Designing a minibinder against elongation factor P

The binder covers a patch of strands and adjoining loops on elongation factor P from Phytoplasma australiense. Tyrosine, leucine and methionine side chains offer nonpolar surface here, among polar glutamines and negatively charged glutamates.

Target sequence: MINTNDFKTGQTIKFNNQIYQIIEFLHVKPGKGTAFVRSKLRNLRTGSVIDHTFNAGIKLEPALINKIKMQFLYSSQEKYIFMNTQTYEQLEINKDQLKEKLHYLYEGLLVEIIFYNNNEILTISLPDKISLKVTYAEPGVKGDTKTNSFKDATLETGLVIKVPLFINTGEKIIVNTETGLYLSRDNNK

Starting binder, 66 residues: SEEEELGRKMLRIAEMITRQLTDKFVIKVARKYLKKLRARPIKKNYIEFLRKLRKALREKEKREAQ

The two are predicted to dock like this:
């Protein structure tokens, strides 16, 4: 059991039949009334963040969470194949469980798969930033010098994003996997 | 064909895995079954490569735990 007086950032709890991670908390002792803990909780199944206030000193059920480092290998027939980087055991994940994250998966990508109770996949944690090759970029308008002008580019994973006009087909770019936005060129290539 | 493409992917993956290995015994086992997979890049041989690799890793782990 986890006591709200002993909260630490990163702890995971089972609350209201959901699995939450504590991302922020604040102990409050008002002049009158009982002490309480204002908390920001991330739902590990949906990624949504809620604000919730617990009375001080209550006990909550801990959630058993395992994060397993895996490598995306390939897809076949709506199945996405990942490999445990330590044991080399493979895991099949259906397209439906990946949802929008499948648009960031390229062969060899290292991810973490987050399990509840050692058997339920809660989510897949992508690196915050990844390098993707541009497979098609619209031609930039020659002579257009607007710094806030953007164009569509299709990346090797099928993702379509807005990029600056100077980005060309064949380049590698850095993308934020949480926002889906262009960050910079990848000059390591 | 789709089967040939999958075979090429499985071989590429097996080669990648083998390059990452550090233990001499495990590397020797991986290379033996990689040679078989390279000769016939079919799913059966890929599954065998993975199974033998995992067995060698477990044997290495037992030796280091003693």
């Amino acid at each position: 059991m986890i006591n709200t007086n002993d909260f630490k950032t990163g702890q995971t709890i089972k609350f209201n039949n959901q699995i939450y991670q504590i991302i922020e908390f604040l102990h409050v002792k008002p002049g009158k009334g009982t002490a309480f803990v204002r908390s920001k909780l991330r739902n590990l199944r949906t990624g949504s963040v809620i604000d919730h206030t617990f009375n001080a000193g209550i006990k909550l059920e801990p959630a058993l969470i395992n994060k397993i480092k895996m490598q995306f290998l390939y897809s076949s027939q709506e199945k996405y194949i990942f490999m445990n980087t330590q044991t080399y055991e493979q895991l099949e994940i259906n397209k439906d469980q990946l949802k929008e994250k499948l648009h960031y998966l390229y062969e060899g990508l290292l991810v973490e798969i987050i399990f509840y109770n050692n058997n339920e996949i809660l989510t897949i944690s992508l690196p915050d930033k990844i390098s993707l090759k541009v497979t098609y970029a619209e031609p930039g308008v020659k002579g257009d010098t607007k710094t806030n002008s953007f164009k569509d580019a299709t990346l090797e994973t099928g993702l379509v994003i807005k990029v600056p006009l100077f980005i060309n087909t064949g380049e590698k770019i850095i993308v934020n996997t949480e926002t889906g936005l262009y960050l910079s060129r990848d000059n390591n290539k | 064909s789709e089967e040939e493409e999958l075979g090429r992917k499985m071989l590429r993956i097996a080669e990648m895995i083998t390059r990452q290995l550090t233990d001499k015994f495990v590397i020797k086992v991986a290379r033996k079954y990689l040679k078989k997979l390279r000769a016939r890049p079919i799913k059966k041989n890929y599954i065998e490569f993975l199974r033998k690799l995992r067995k060698a890793l477990r044997e290495k782990e037992k030796r280091e735990a003693q």

The binder meets this patch mainly through helices 1 and 3. All structures and binding effects described here are computed, not measured. Each mutant is made from the best design so far and compared with it, and a mutation is carried forward only where stated.

1. Binder Arg54, on helix 3, lies against target Thr87 and Glu89. What does R54M do? Prediction: The mutation is neutral in silico. Methionine contacts target Tyr88 and Glu89, which suggests that an uncharged chain can stand in for arginine here.

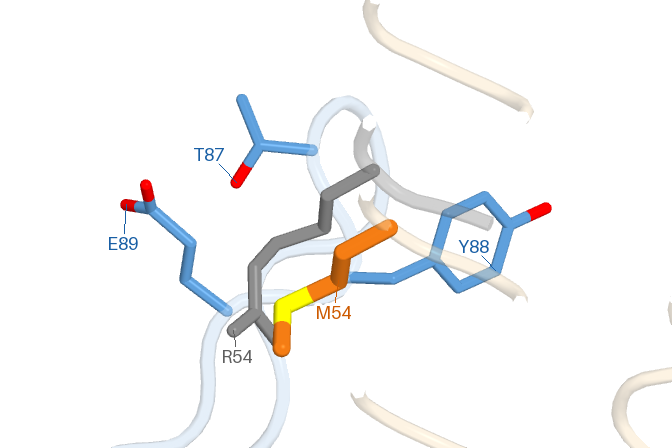
R54M is shown with the old side chain in gray, the new one in orange, and target Thr87, Tyr88 and Glu89 in blue. Dashes in these pictures mark polar contacts in a single prediction; some don't hold up in repeat predictions, and the text doesn't count them.

2. Binder Leu50, also on helix 3, rests on target Gln90. How does L50M compare? Prediction: It outperforms by a wide margin in silico and is carried forward. Met50 only grazes target Met83, Tyr88 and Gln90, but contacts change along helix 1. Binder Lys9 trades its salt bridge with target Glu107 for a hydrogen bond to the backbone of target Ser75, while binder Ile13 and Met16 reach target Glu107 and Gly108, respectively. The flexible, unbranched methionine may let the whole binder settle differently.

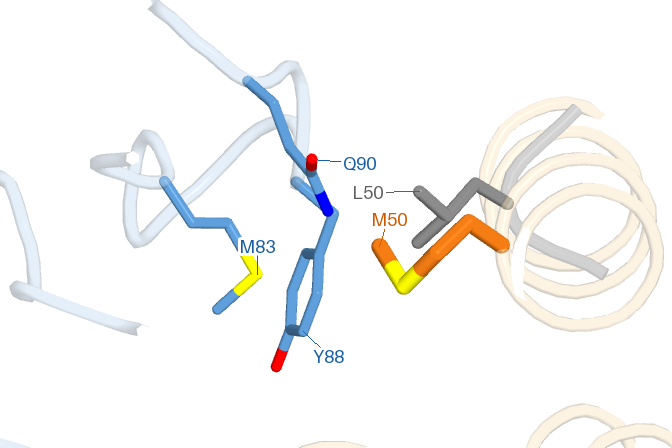
L50M is shown with target Met83, Tyr88 and Gln90.

3. Binder Leu21 sits in a loop and touches target Tyr88. What follows when L21F puts a ring there? Prediction: The change is expected to be deleterious. Phenylalanine still meets that tyrosine, but binder Leu53 no longer does, so the extra bulk may disturb nearby packing.

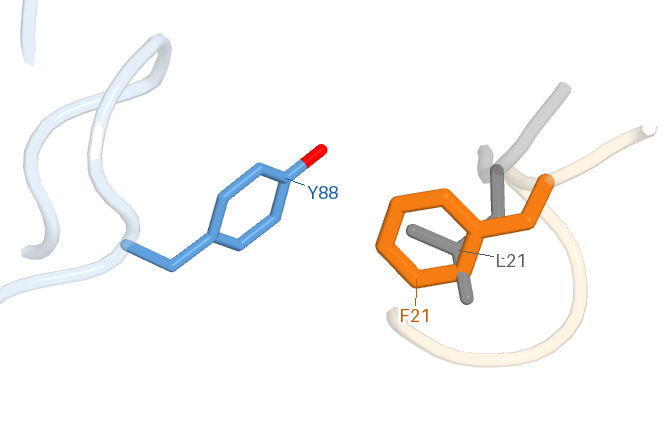
L21F is shown beside target Tyr88.

4. On helix 1, binder Arg12 forms a salt bridge with target Glu107. What is the effect of R12M? Prediction: The modelled complex is strongly destabilized. Met12 finds no lasting partner, and the helix 1 contacts that came with L50M disappear. The charge pair probably helps hold this helix in position.

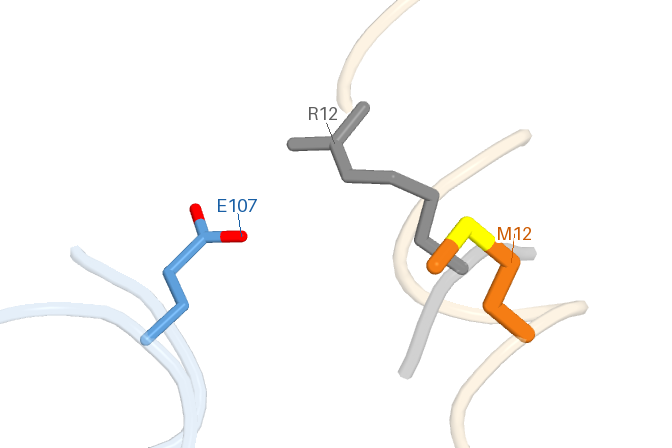
R12M is shown with target Glu107.

5. Further along helix 1, binder Gln20 hydrogen-bonds to target Gln71. How does the shorter side chain of Q20S fare? Prediction: It underperforms badly in silico. Serine bonds to target Tyr88 instead, and the contacts with target Ser75 and Gly108 are among those lost. Glutamine's reach may be needed to keep the helix aligned.

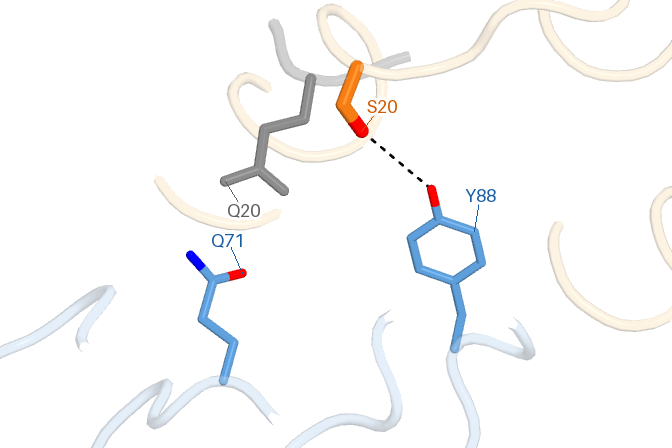
Q20S is shown with target Gln71 and Tyr88.

6. Binder Lys9, on helix 1, donates a hydrogen bond to the backbone of target Ser75. What happens with K9L? Prediction: This mutation is computed to be harmful. Leucine leans on target Tyr74, while binder Tyr46 loses touch with that ring. The new nonpolar contact apparently does not repay what is given up.

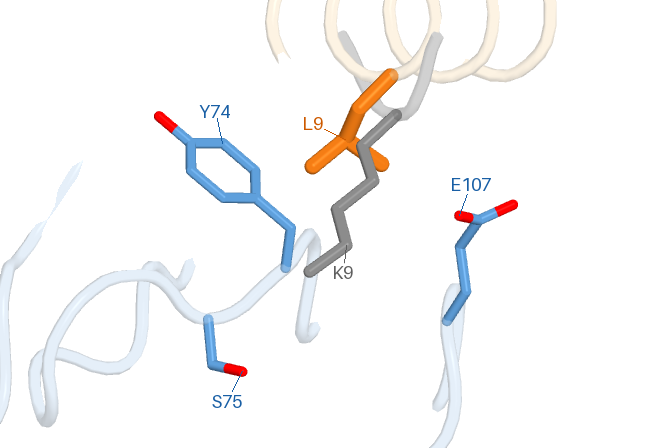
K9L is shown with target Tyr74, Ser75 and Glu107.

7. Binder Ile17, on helix 1, nestles against target Met83 and Tyr88. How does the complex respond to I17R? Prediction: It is severely destabilized in silico, and the binder cannot be placed reliably. A likely cause is the cost of pressing a charge against nonpolar surface.

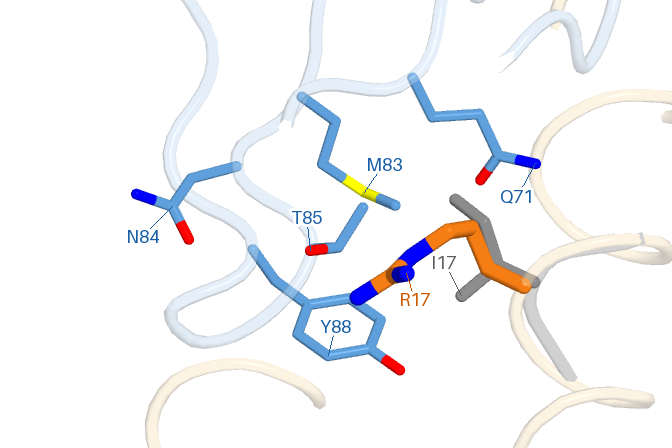
I17R is laid onto the earlier design's pose, with target Gln71, Met83, Asn84, Thr85 and Tyr88.

8. Binder Met10, on helix 1, has no consistent contact with the target. What does M10Q do? Prediction: The mutation is expected to be beneficial, and it joins the best design so far. Glutamine both lies against target Tyr74 and hydrogen-bonds to it, and binder Ile13 now reaches the same ring. An amide seems well suited to a tyrosine, which has a polar hydroxyl as well as an aromatic face.

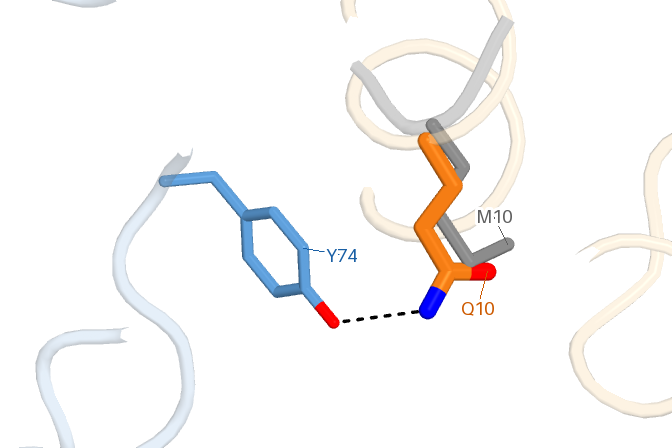
M10Q is shown beside target Tyr74.

9. Binder Arg54 now lies along target Tyr88 and Glu89. What comes of reversing its charge with R54E? Prediction: The mutant underperforms in silico. Glutamate keeps the contact with target Tyr88 but not with Glu89. Since methionine is tolerated here, repulsion between like charges is a likelier explanation than a strict need for arginine.

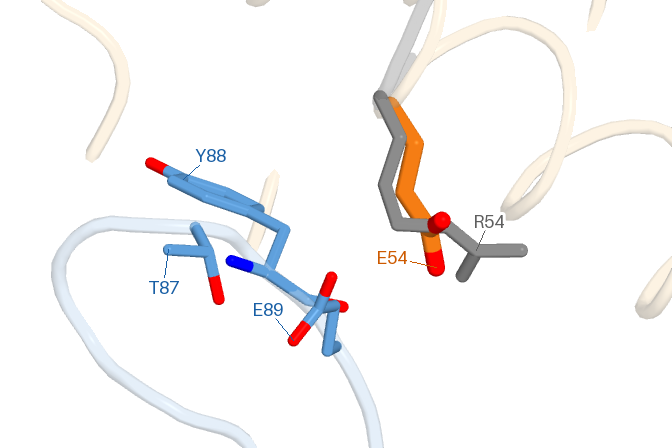
R54E is shown with target Thr87, Tyr88 and Glu89.

10. Binder Met50 now rests against target Gln90. How does M50Q, similar in size but polar, compare? Prediction: It is highly deleterious to modelled binding. Glutamine keeps that contact and even adds a hydrogen bond to the same partner, so the contacts do not explain the result. Shielding an amide from water may cost more than the bond returns.

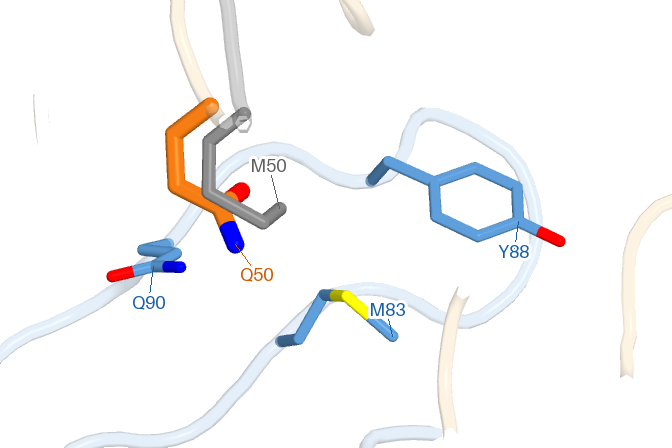
M50Q is shown with target Met83, Tyr88 and Gln90.

11. Binder Leu57, on helix 3, touches target Tyr88. What is the effect of L57Q? Prediction: It stabilizes the computed complex and is kept. Glutamine stays on the tyrosine and adds a hydrogen bond to the backbone of target Gln86. Elsewhere, binder Ile17 gains contact with target Leu73 and binder Gln20 bonds to target Gln71, though binder Tyr46 loses its bond to target Gln90. The benefit plausibly comes from adding a polar anchor without giving up packing.

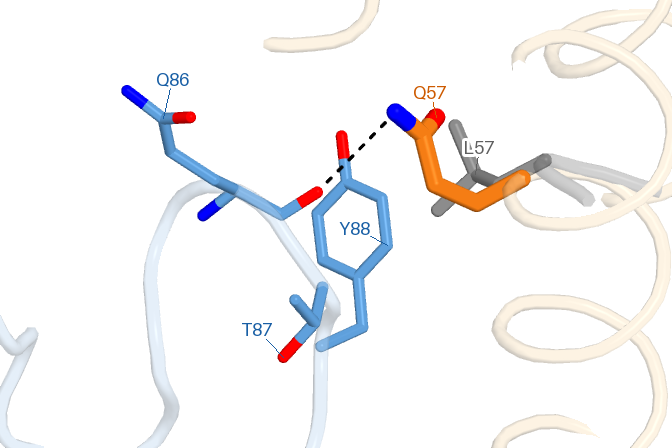
L57Q is shown with target Gln86, Thr87 and Tyr88.

12. Binder Met50 still contacts target Gln90. What if M50Y makes it aromatic? Prediction: The change is expected to be very harmful. Tyrosine meets the same partner, but binder Tyr46 comes away from target Tyr74. Taken with the leucine and glutamine results, this suggests a site suited to a slim, flexible, nonpolar chain.

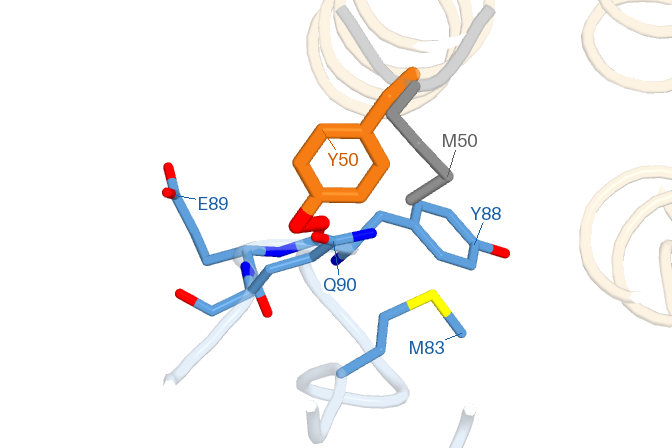
M50Y is shown with target Met83, Tyr88, Glu89 and Gln90.

13. Binder Ile17 now sits against target Leu73 and Met83. How does I17F, larger but still nonpolar, fare? Prediction: It greatly underperforms in silico, and no dependable binding arrangement emerges. The ring may be too large for the space, so nonpolar character alone seems insufficient.

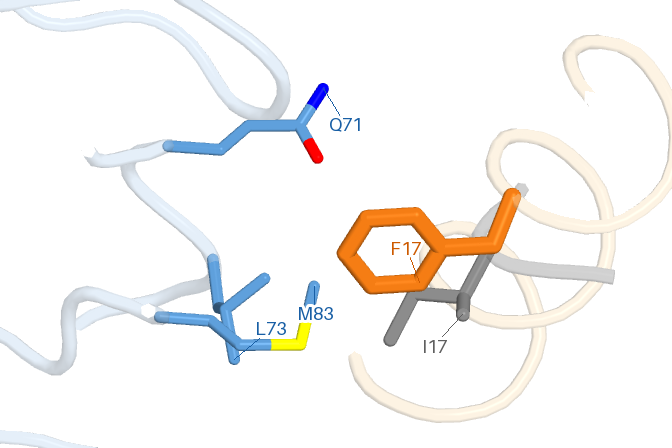
I17F is shown with target Gln71, Leu73 and Met83.

14. Binder Tyr46, on helix 3, leans on target Tyr74. What does Y46L do? Prediction: It sharply destabilizes the modelled complex. Leucine still touches target Tyr74, but binder Leu6 and Gln10 lose their hold on it, hydrogen bond included. The binder's aromatic ring may organize this whole cluster.

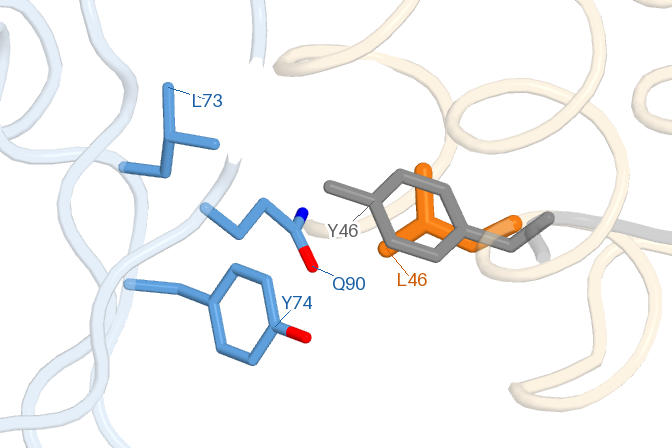
Y46L is shown with target Leu73, Tyr74 and Gln90.

15. Binder Ile17 remains in contact with target Leu73 and Met83. What happens with the flexible lysine of I17K? Prediction: The mutation is strongly deleterious in silico, leaving the binder's placement uncertain. As with arginine, a long charged chain probably fits poorly in a snug nonpolar site.

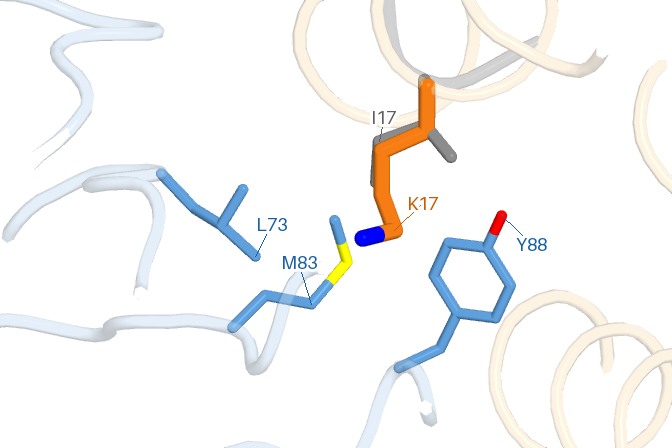
I17K is laid onto the earlier design's pose, with target Leu73, Met83 and Tyr88.

16. In the loop, binder Leu21 touches target Tyr88. What comes of trimming it with L21A? Prediction: The change is expected to be harmless, with no clear gain. Alanine only brushes the tyrosine, but binder Ile17 and Val26 now contact it and may compensate.

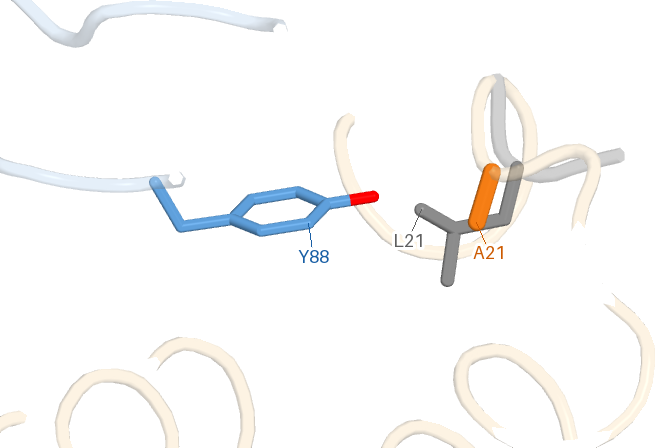
L21A is shown beside target Tyr88.

17. Binder Glu61, on helix 3, makes only glancing contact with target Gln86. How does E61H compare? Prediction: Its computed effect is neutral. Histidine is just as loosely engaged, although binder Gln57 picks up a contact with target Thr87. The position probably lies too far out to matter much.

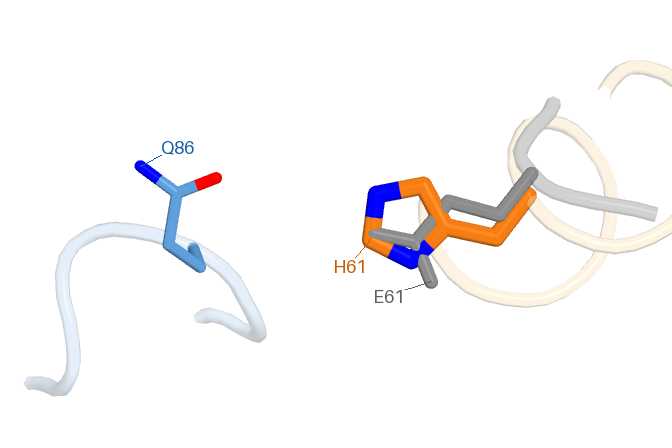
E61H is shown with target Gln86.

The best design overall carries M10Q, L50M and L57Q. It far outperforms the starting binder in silico, and its interface is predicted with confidence.

Final binder: SEEEELGRKQLRIAEMITRQLTDKFVIKVARKYLKKLRARPIKKNYIEFMRKLRKAQREKEKREAQ

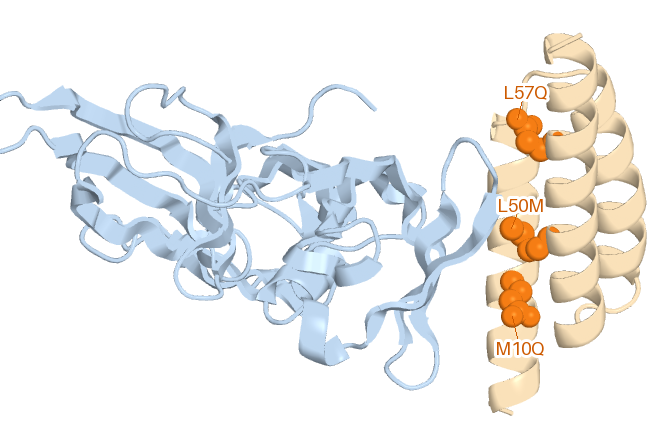
The final complex is shown with the target in pale blue, the binder in pale orange, and the side chains that differ from the start as orange spheres.

Against this target, the predictions favor closely fitted nonpolar side chains at the center: a compact binder Ile17 on target Leu73 and Met83, and a flexible binder Met50 beside target Gln90. They also favor surrounding the target's tyrosines. Binder Leu6, Gln10, Ile13 and an aromatic Tyr46 gather around target Tyr74, while binder Leu21, Leu53, Arg54 and Gln57 cover target Tyr88.

Around this packing, the predictions prefer long polar side chains that reach specific partners. Binder Lys9 and Gln57 bond to the target backbone at Ser75 and Gln86, binder Gln10 and Gln20 bond to target Tyr74 and Gln71, and binder Arg12 pairs with target Glu107. On the binder, the modelling tolerates alanine at 21, methionine at 54 and histidine at 61. It argues against positive charge at 17, aromatic bulk at 17, 21 or 50, glutamine at 50, negative charge at 54, nonpolar replacements at 9 or 12, and smaller side chains at 20 or 46.